# Supplementary Note: Antibody Fv Variants Against a MoaF-like Domain-Containing Protein

The target is a MoaF-like domain-containing protein from Bacillota.

Target sequence: MTMYEKLNGKQLEVKYETGAHYRMTYLSENELKWEALSEVAEGEATTGTEPYWAYEVAEGIYHIDWIEQDGMTAAQTVDFNKLQATAFLTWGDESERGGRGKILMHGTITVIG

Starting antibody Fv, heavy and light chains: VH: EVQLVESGGGVVQPGGSLRLSCAASGFTLSDNDLHWVRQAPGKGLEWVSVIYDVLGFAYYADSVKGRFSISRDDSKNSLYLQMNSLRTEDTALYYCAKDEQEGVFRGGFSFYYLDVWGQGTTVTVSS VL: QSVLTQPPSASGTPGQRVTISCSGSSSNIGRTYINWYQQLPGTAPKLLIYSDDKRPSGVPDRFSGSKSGTSASLAISGLQSEDEADYYCAASLILAHQVFGGGTKLTVL

Folding the sequences together gives this model.
Amino acid sequence: MTMYEKLNGKQLEVKYETGAHYRMTYLSENELKWEALSEVAEGEATTGTEPYWAYEVAEGIYHIDWIEQDGMTAAQTVDFNKLQATAFLTWGDESERGGRGKILMHGTITVIG
Amino acid sequence: EVQLVESGGGVVQPGGSLRLSCAASGFTLSDNDLHWVRQAPGKGLEWVSVIYDVLGFAYYADSVKGRFSISRDDSKNSLYLQMNSLRTEDTALYYCAKDEQEGVFRGGFSFYYLDVWGQGTTVTVSS
Amino acid sequence: QSVLTQPPSASGTPGQRVTISCSGSSSNIGRTYINWYQQLPGTAPKLLIYSDDKRPSGVPDRFSGSKSGTSASLAISGLQSEDEADYYCAASLILAHQVFGGGTKLTVL
Repeated sequence: MTMYEKLNGKQLEVKYETGAHYRMTYLSENELKWEALSEVAEGEATTGTEPYWAYEVAEGIYHIDWIEQDGMTAAQTVDFNKLQATAFLTWGDESERGGRGKILMHGTITVIG
Repeated sequence: EVQLVESGGGVVQPGGSLRLSCAASGFTLSDNDLHWVRQAPGKGLEWVSVIYDVLGFAYYADSVKGRFSISRDDSKNSLYLQMNSLRTEDTALYYCAKDEQEGVFRGGFSFYYLDVWGQGTTVTVSS
Repeated sequence: QSVLTQPPSASGTPGQRVTISCSGSSSNIGRTYINWYQQLPGTAPKLLIYSDDKRPSGVPDRFSGSKSGTSASLAISGLQSEDEADYYCAASLILAHQVFGGGTKLTVL
């Protein structure tokens, strides 16, 4: 079952331990929209539409990847059995290993709709 | 009024154990996160540990990983630090401090400051 | 490994302006907010400046913070004898641990 089929027109909200809170809409089998539901730092984007790649790695557990236009990369695992998510994010940062900044975040998910 | 009261400090030998407590009042732990910060005699501040509300993940300074365990009890509005395999360099005044969070950068970074501190509890590790 | 460097000491006379520096890297100061804590002798630390330059209620406006690139500064104008304390800069690093500078002991002469 694809991520798009799994959500069946519903939205996914993710609340991370960092206070970051997002609404995810899977628009099709290959495009998603994200919207910030928490206050963002000045100058930061509050929404985006991204091509994505996803597959079910185990029953009710999905891996989702996307790359934003500025090169910020997300690798996410969503567990519908435990209602949890983990996200690994990278971006360009010449002062870091391999020229990449990174963060690994854990959160809870809620299906809306 | 937000208040934090630490307890459980004392004198132990190297290799011993202690359990510190922090009782919070004026807010609920489910709304905020508490940190342990320590200060060795005549030295600066060193962050020790935090446990988050969302999933209960705990994070530790490298100097205490594998020896210290942080936990919380929301029904008692309290934070705990179990300290095992204590070393002389763990001798310090241990503070409990409450965080407040800033805005989030894209990618999910969150930044915070420690706005309320307790008065601390003394741990002495000596033979 | 992110390290915040402060001068170990500073001094001034009443009425003067003193600055305390905090130096770091793009991975700490350049990507985070800088907080400052005051520790009066024999007391717990107290929040003095947050979010680089903001004062909590009750902190006099003669305390100010600034940040530029990989450096931050605490400025104390109109220095008073009660300002004799240790001052710590701090940065939040990834996933909510705080790195403290080594502290600056301010002596009021």

All structures and binding outcomes here are computed, inferred from modelled complexes and not measured in the laboratory. Residues are numbered sequentially along each chain.

## 1. Heavy-chain G107→R / light-chain L95→Y

This variant changes one residue in CDR-H3 and one in CDR-L3. Heavy-chain G107 lies near target Y22, L89, I103 and M105 but makes little contact. Light-chain L95 packs against target E17 and I103.

Under G107→R / L95→Y, the interface with the target is predicted to become stronger, and both mutations enter the baseline. Heavy-chain R107 packs against target Y22, W34 and M72, forms salt bridges with E44, E68 and D70, and makes a backbone hydrogen bond to Y22. The side chain of light-chain Y95 hydrogen-bonds to the backbone of target L104. Neighbouring heavy-chain R106 gives up its salt bridge with D70 and gains contact with W91. A likely reason is reach: arginine covers surface that glycine leaves bare.

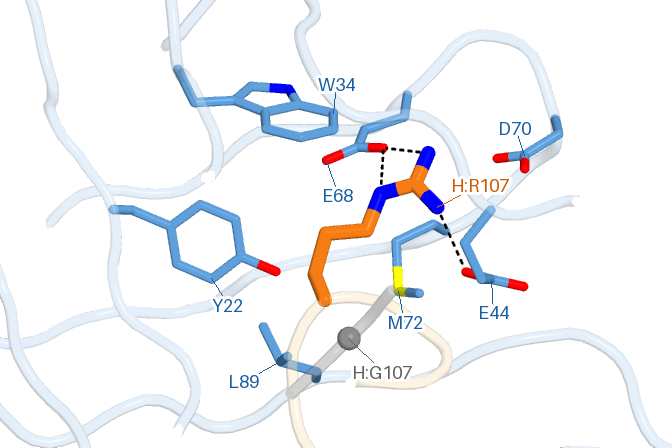
Close-up of heavy-chain G107→R, with the old side chain gray, the new one orange and target residues Y22, W34, E44, E68, D70, M72 and L89 blue. These views use one predicted model apiece and draw its polar contacts as dashes; the description keeps to bonds found in a majority of the models.

## 2. Heavy-chain G108→Q / light-chain R31→L

Heavy-chain G108, in CDR-H3, makes a backbone hydrogen bond to target T18. Light-chain R31, in CDR-L1, forms a salt bridge with target D93.

If G108→Q / R31→L is introduced into the binder, binding to the target is predicted to weaken, so the baseline is unchanged. Heavy-chain Q108 keeps the backbone hydrogen bond and adds contacts with target L89, W91, I103 and M105. Light-chain L31 only approaches D93. Uncharged leucine cannot replace the lost salt bridge, which may explain part of the decline, though the two mutations are not separated.

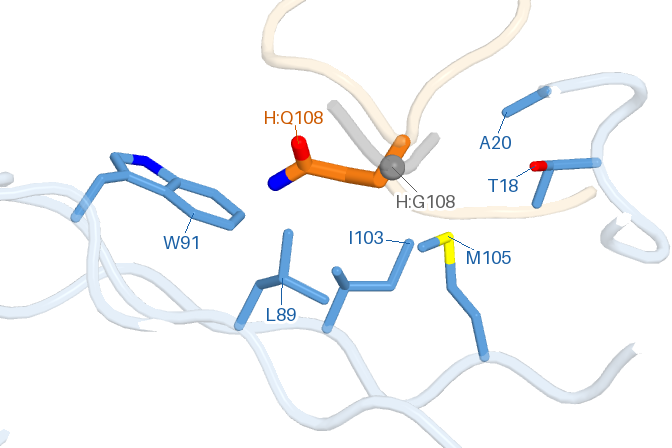
Close-up of heavy-chain G108→Q with target residues T18, A20, L89, W91, I103 and M105.

## 3. Heavy-chain Y52→A / Q101→L / R107→H

Heavy-chain Y52, in CDR-H2, packs against target E17. In CDR-H3, Q101 sits loosely near target T18 and G19, while R107 holds the contacts described in the first variant.

Binding was evaluated for Y52→A / Q101→L / R107→H, which is predicted neither to help nor to hurt binding; the baseline stays as it was. A52 still touches E17, L101 remains at the margin, and H107 retains only target M72. Heavy-chain R106 regains its salt bridge with D70 but loses W91, and V54 now touches target G107. The regained charge pairing may offset some of what R107 gives up.

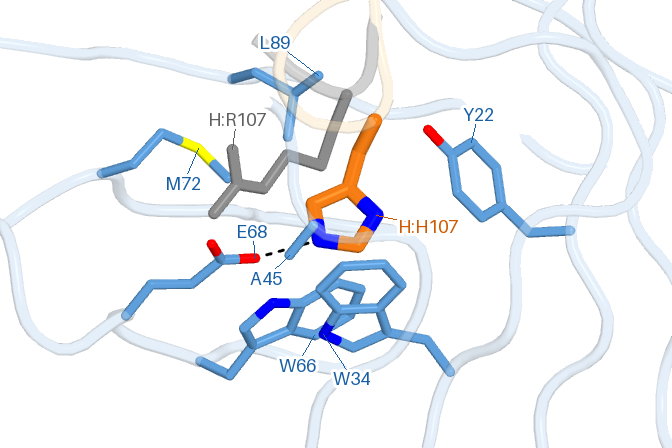
Close-up of heavy-chain R107→H with target residues Y22, W34, A45, W66, E68, M72 and L89.

## 4. Heavy-chain F57→L / F105→I / R107→M

In the baseline, heavy-chain F57 (CDR-H2) packs against target E17 and H106, F105 (CDR-H3) packs against E44, and R107 pairs with the acidic residues E44, E68 and D70.

Under F57→L / F105→I / R107→M, the interface with the target is predicted to become weaker, and none of the mutations is kept. The model does not place the three new side chains reliably, so the contacts offer no explanation and no single mutation can be blamed.

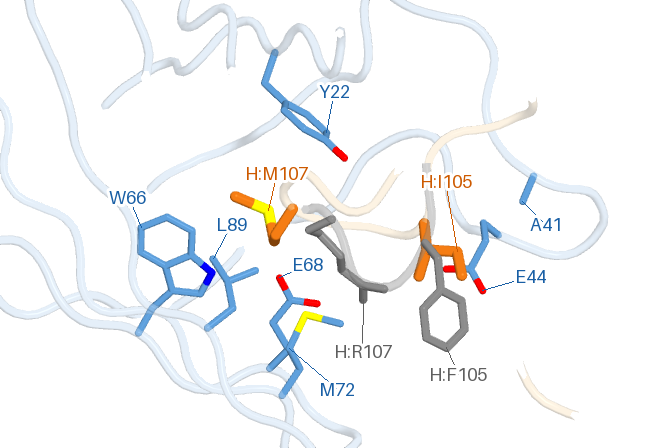
Close-up of heavy-chain R107→M and F105→I with target residues Y22, A41, E44, W66, E68, M72 and L89.

## 5. Heavy-chain Y52→D / Y59→P / light-chain Y95→K

Both heavy-chain tyrosines, in CDR-H2, pack against target E17, and Y59 also hydrogen-bonds to it. Light-chain Y95 contacts target L104 and hydrogen-bonds to its backbone.

If Y52→D / Y59→P / Y95→K is introduced into the binder, binding to the target is predicted to weaken, and the baseline is retained. The new side chains again lack a dependable placement. One plausible cost is charge: aspartate at heavy-chain position 52 brings a second negative group towards E17. The other two mutations may contribute as much.

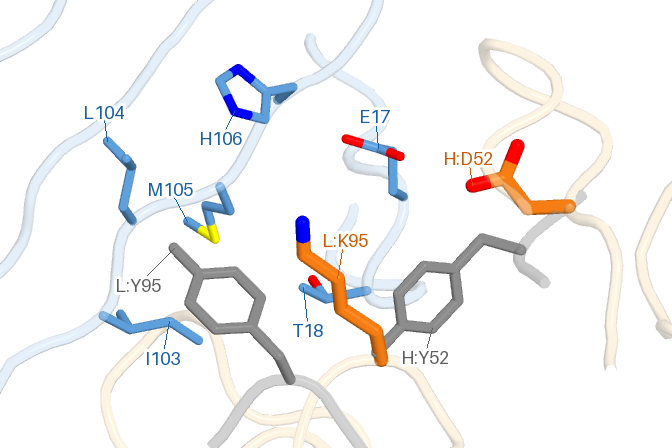
Close-up of light-chain Y95→K and heavy-chain Y52→D with target residues E17, T18, I103, L104, M105 and H106.

## 6. Heavy-chain F57→I / Q101→L / F105→N

Heavy-chain F57 packs against target E17 and H106, Q101 lies near T18 and G19, and F105 packs against E44.

Binding was evaluated for F57→I / Q101→L / F105→N, which is predicted to help binding; all three mutations join the baseline. The replaced residues keep essentially the same target neighbours. The larger change is next door: heavy-chain R106 now packs against target Y22 and W34 and hydrogen-bonds to Y22, while losing W91. R107 loses its backbone hydrogen bond to Y22 and its contact with W34. Polar asparagine may suit charged E44 better than phenylalanine does, but the gain cannot be assigned to one mutation.

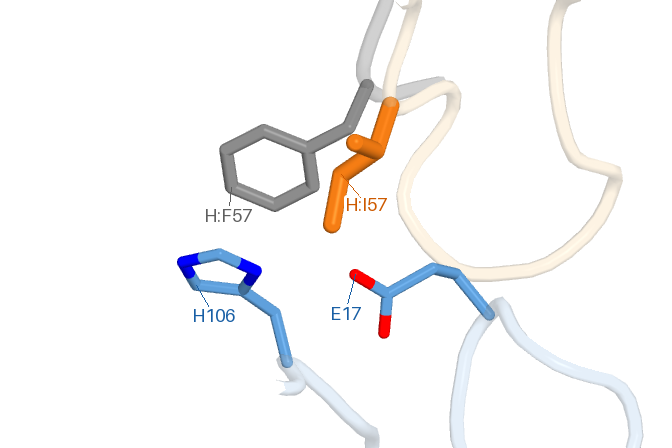
Close-up of heavy-chain F57→I with target residues E17 and H106.

## 7. Heavy-chain V104→I / light-chain Y95→R

Heavy-chain V104, in CDR-H3, packs against target G19 and A20 and makes backbone-to-backbone hydrogen bonds with E39 and A41. Light-chain Y95 packs against I103 and L104 and hydrogen-bonds to the backbone of L104.

Under V104→I / Y95→R, the interface with the target is predicted to become weaker, and the baseline does not change. I104 keeps the backbone pairing but exchanges G19 for V40. R95 keeps its hydrogen bond yet loses its packing on I103 and L104, and heavy-chain R106 no longer packs on Y22. Charged arginine is probably a poorer partner than tyrosine for these hydrophobic target residues.

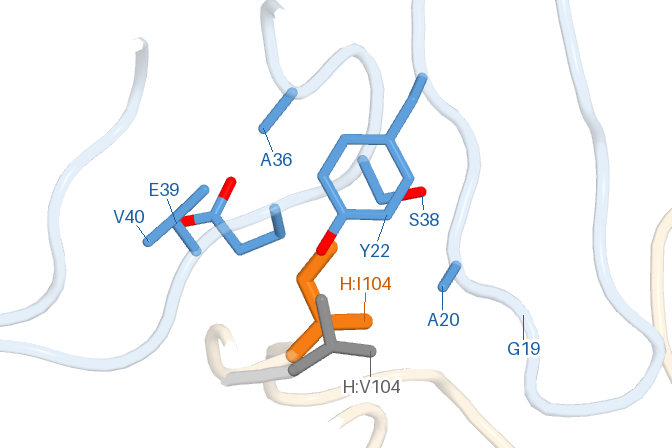
Close-up of heavy-chain V104→I with target residues G19, A20, Y22, A36, S38, E39 and V40.

## 8. Heavy-chain Y52→F / I57→R / R107→G

Heavy-chain Y52 packs against target E17, I57 against E17 and H106, and R107, in the current baseline, against W91.

If Y52→F / I57→R / R107→G is introduced into the binder, binding to the target is predicted to weaken, so the mutations are dropped. F52 still touches E17, and R57 gains a salt bridge with it. G107 merely approaches target M72, L89, W91 and I103. Heavy-chain R106 exchanges Y22 for M72 and D70, and S110 gains a hydrogen bond to T18. Losing the side chain that covers W91 may outweigh these additions.

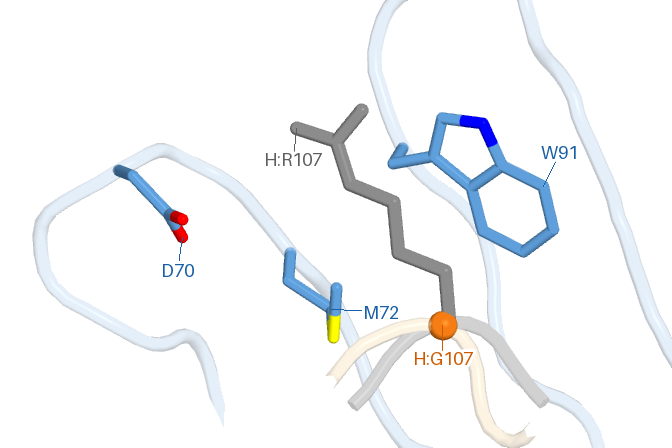
Close-up of heavy-chain R107→G with target residues D70, M72 and W91.

## 9. Heavy-chain Y52→M / E102→T / light-chain L93→E

Heavy-chain Y52 packs against target E17. Heavy-chain E102, in CDR-H3, lies close to target E39 with little contact, and light-chain L93, in CDR-L3, has no steady target contact.

Binding was evaluated for Y52→M / E102→T / L93→E, which is predicted to help binding; all three mutations are carried forward. M52 still packs against E17, T102 stays near E39, and light-chain E93 remains without a steady contact. Heavy-chain R106 shifts from Y22 to M72. Removing the negative charge of E102 beside E39 may ease repulsion, although the mutations are not tested apart.

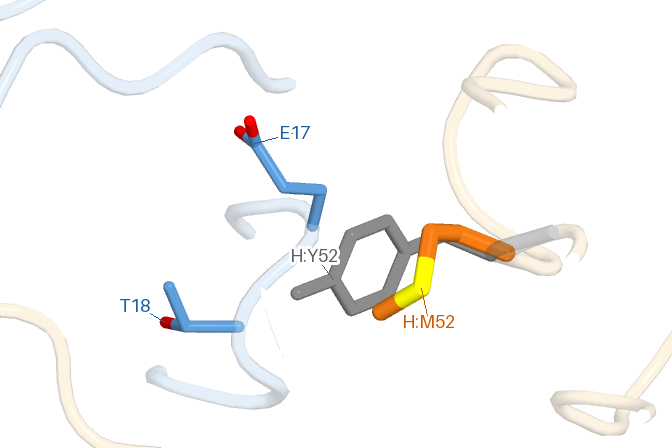
Close-up of heavy-chain Y52→M with target residues E17 and T18.

## 10. Heavy-chain L55→E / R106→I

Heavy-chain L55, in CDR-H2, packs against target Q84, H106, G107 and T108. Heavy-chain R106, in CDR-H3, packs against W34 and M72 and forms a salt bridge with E68.

Under L55→E / R106→I, the interface with the target is predicted to become much weaker, and the baseline stands. Neither new side chain is placed with confidence. Isoleucine carries no charge to pair with E68, a likely contributor, but the share due to L55→E is unknown.

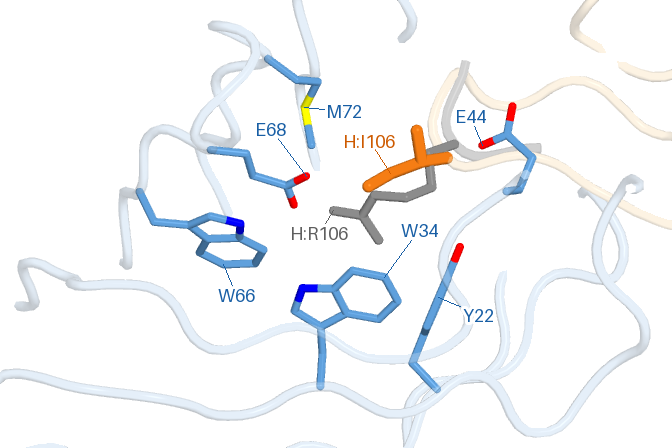
Close-up of heavy-chain R106→I with target residues Y22, W34, E44, W66, E68 and M72.

## 11. Heavy-chain R106→K / R107→Y / light-chain Y33→M

Heavy-chain R106 contacts target W34 and M72 and pairs with E68, while R107 packs against W91. Light-chain Y33, in CDR-L1, packs against A41, and its side chain hydrogen-bonds to the backbone of E42.

If R106→K / R107→Y / Y33→M is introduced into the binder, binding to the target is predicted to weaken, and the baseline is kept. K106 pairs with D70 instead of E68, touches E44 and M72, and makes a backbone hydrogen bond to E44, but loses W34. Y107 still covers W91. Light-chain M33 has no steady contact, and heavy-chain N105 loses E44. Methionine cannot replace the tyrosine's hydrogen bond, which may be part of the cost.

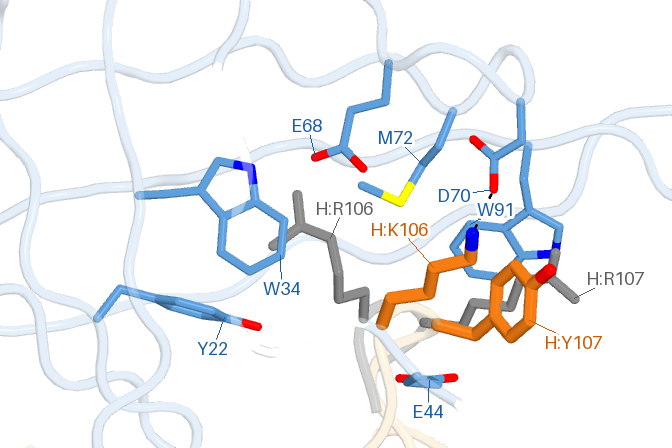
Close-up of heavy-chain R106→K and R107→Y with target residues Y22, W34, E44, E68, D70, M72 and W91.

## 12. Heavy-chain G103→A / light-chain A96→F

Heavy-chain G103, in CDR-H3, lies near target E39 with minimal contact. Light-chain A96, in CDR-L3, has no steady contact.

Binding was evaluated for G103→A / A96→F, which is predicted to help binding; both mutations enter the baseline. A103 now packs against target V40 and light-chain F96 against T18. Heavy-chain Y59 gains packing on E17, while S110 loses its packing on T18. The added side-chain bulk probably covers target surface that was previously left open.

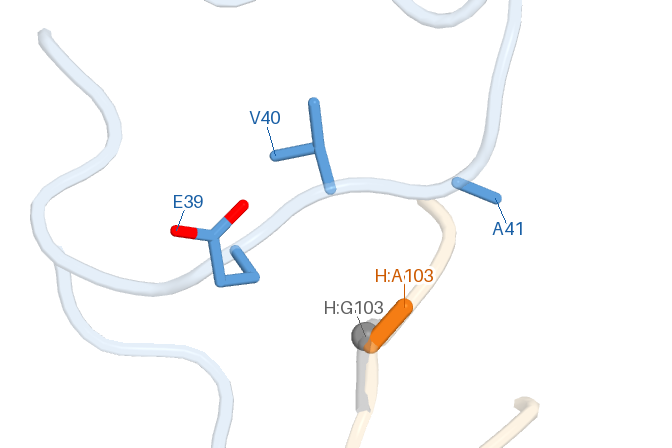
Close-up of heavy-chain G103→A with target residues E39, V40 and A41.

## 13. Heavy-chain D33→N / F109→H

Heavy-chain D33, in CDR-H1, and F109, in CDR-H3, both lack steady target contacts in the current baseline.

Under D33→N / F109→H, the interface with the target is predicted to become neither stronger nor weaker, and the baseline is left alone. N33 and H109 also make no steady contact, which fits the absence of a clear effect.

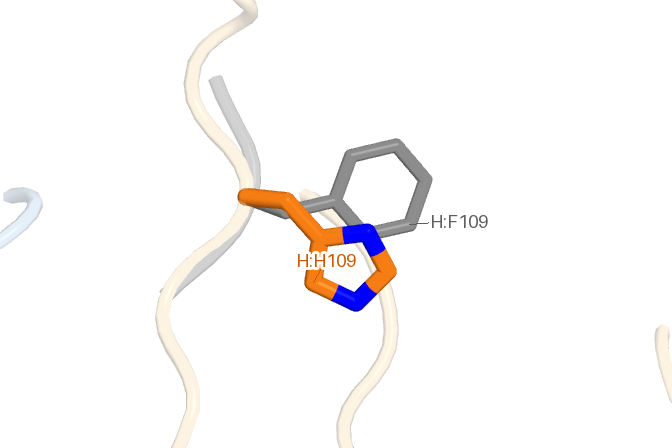
Close-up of heavy-chain F109→H, with no target residue close enough to be drawn.

## 14. Heavy-chain L55→P / R106→L / light-chain Y33→R

Heavy-chain L55 packs against target Q84, H106, G107 and T108. Heavy-chain R106 touches W34 and M72, pairs with E68 and makes a backbone hydrogen bond to E44. The side chain of light-chain Y33 hydrogen-bonds to the backbone of E42.

If L55→P / R106→L / Y33→R is introduced into the binder, binding to the target is predicted to weaken greatly, and the baseline is unchanged. P55 has no steady contact. L106 keeps the backbone hydrogen bond and touches Y22, but loses E68, W34 and M72. Light-chain R33 only nears A41, and heavy-chain V54 loses K15 and Y16. Uncharged leucine cannot pair with E68, a probable part of the loss.

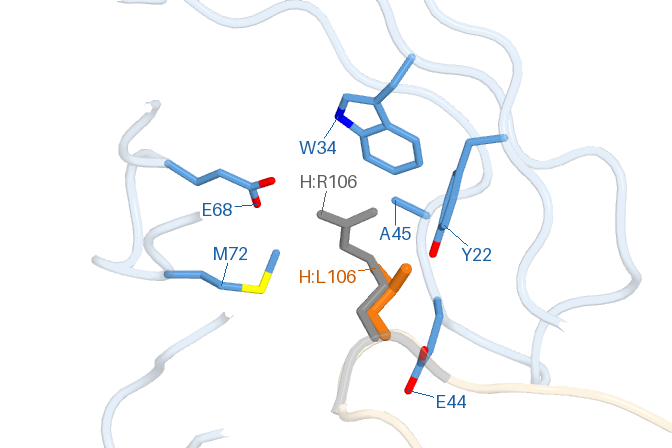
Close-up of heavy-chain R106→L with target residues Y22, W34, E44, A45, E68 and M72.

## Final design

The best design overall is the variant with heavy-chain G103→A / light-chain A96→F, built on the earlier retained mutations. It is predicted to bind far better than the starting antibody, with moderate confidence in its modelled interface.

Final heavy and light chains: VH: EVQLVESGGGVVQPGGSLRLSCAASGFTLSDNDLHWVRQAPGKGLEWVSVIMDVLGIAYYADSVKGRFSISRDDSKNSLYLQMNSLRTEDTALYYCAKDELTAVNRRGFSFYYLDVWGQGTTVTVSS VL: QSVLTQPPSASGTPGQRVTISCSGSSSNIGRTYINWYQQLPGTAPKLLIYSDDKRPSGVPDRFSGSKSGTSASLAISGLQSEDEADYYCAASEIYFHQVFGGGTKLTVL

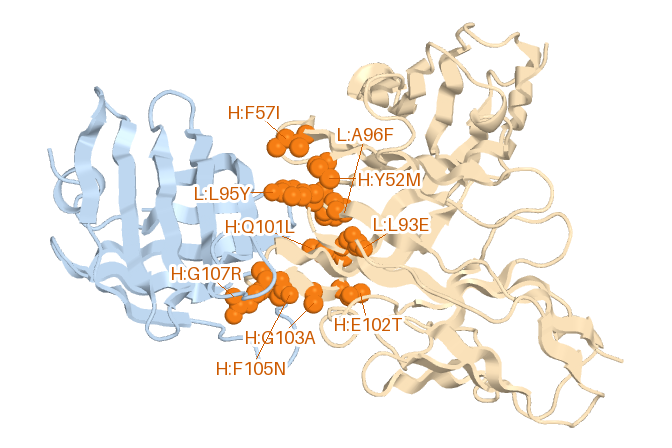
The whole final complex, with the target pale blue, the binder pale orange and the side chains that differ from the start shown as orange spheres.

## What this target wants from a binder

The predictions favor a positively charged heavy-chain CDR-H3 facing the target's acidic E44, E68 and D70. Arginine at heavy-chain position 106 is the best supported choice: lysine, isoleucine and leucine all accompany predicted losses, though always alongside other mutations. At position 107 a side chain that covers W91 seems useful. Arginine is retained there, glycine looks poor, and histidine is tolerated in one combination.

In CDR-H2, the predictions favor a hydrophobic side chain at position 55, where L55 meets target Q84, H106, G107 and T108; glutamate and proline both appear in much weaker variants, each time with R106 also changed. Near target E17, position 52 accepts several uncharged residues, with methionine retained, while aspartate is best avoided. Isoleucine serves at position 57, and Y59 supplies a hydrogen bond to E17.

On the light chain, tyrosine at position 95 suits hydrophobic I103 and L104 better than lysine or arginine appears to, and Y33 is worth keeping for its hydrogen bond to E42. Small gains in bulk, as at heavy-chain position 103 and light-chain position 96, may help where the surface is open. Because every variant combines mutations, these preferences remain provisional.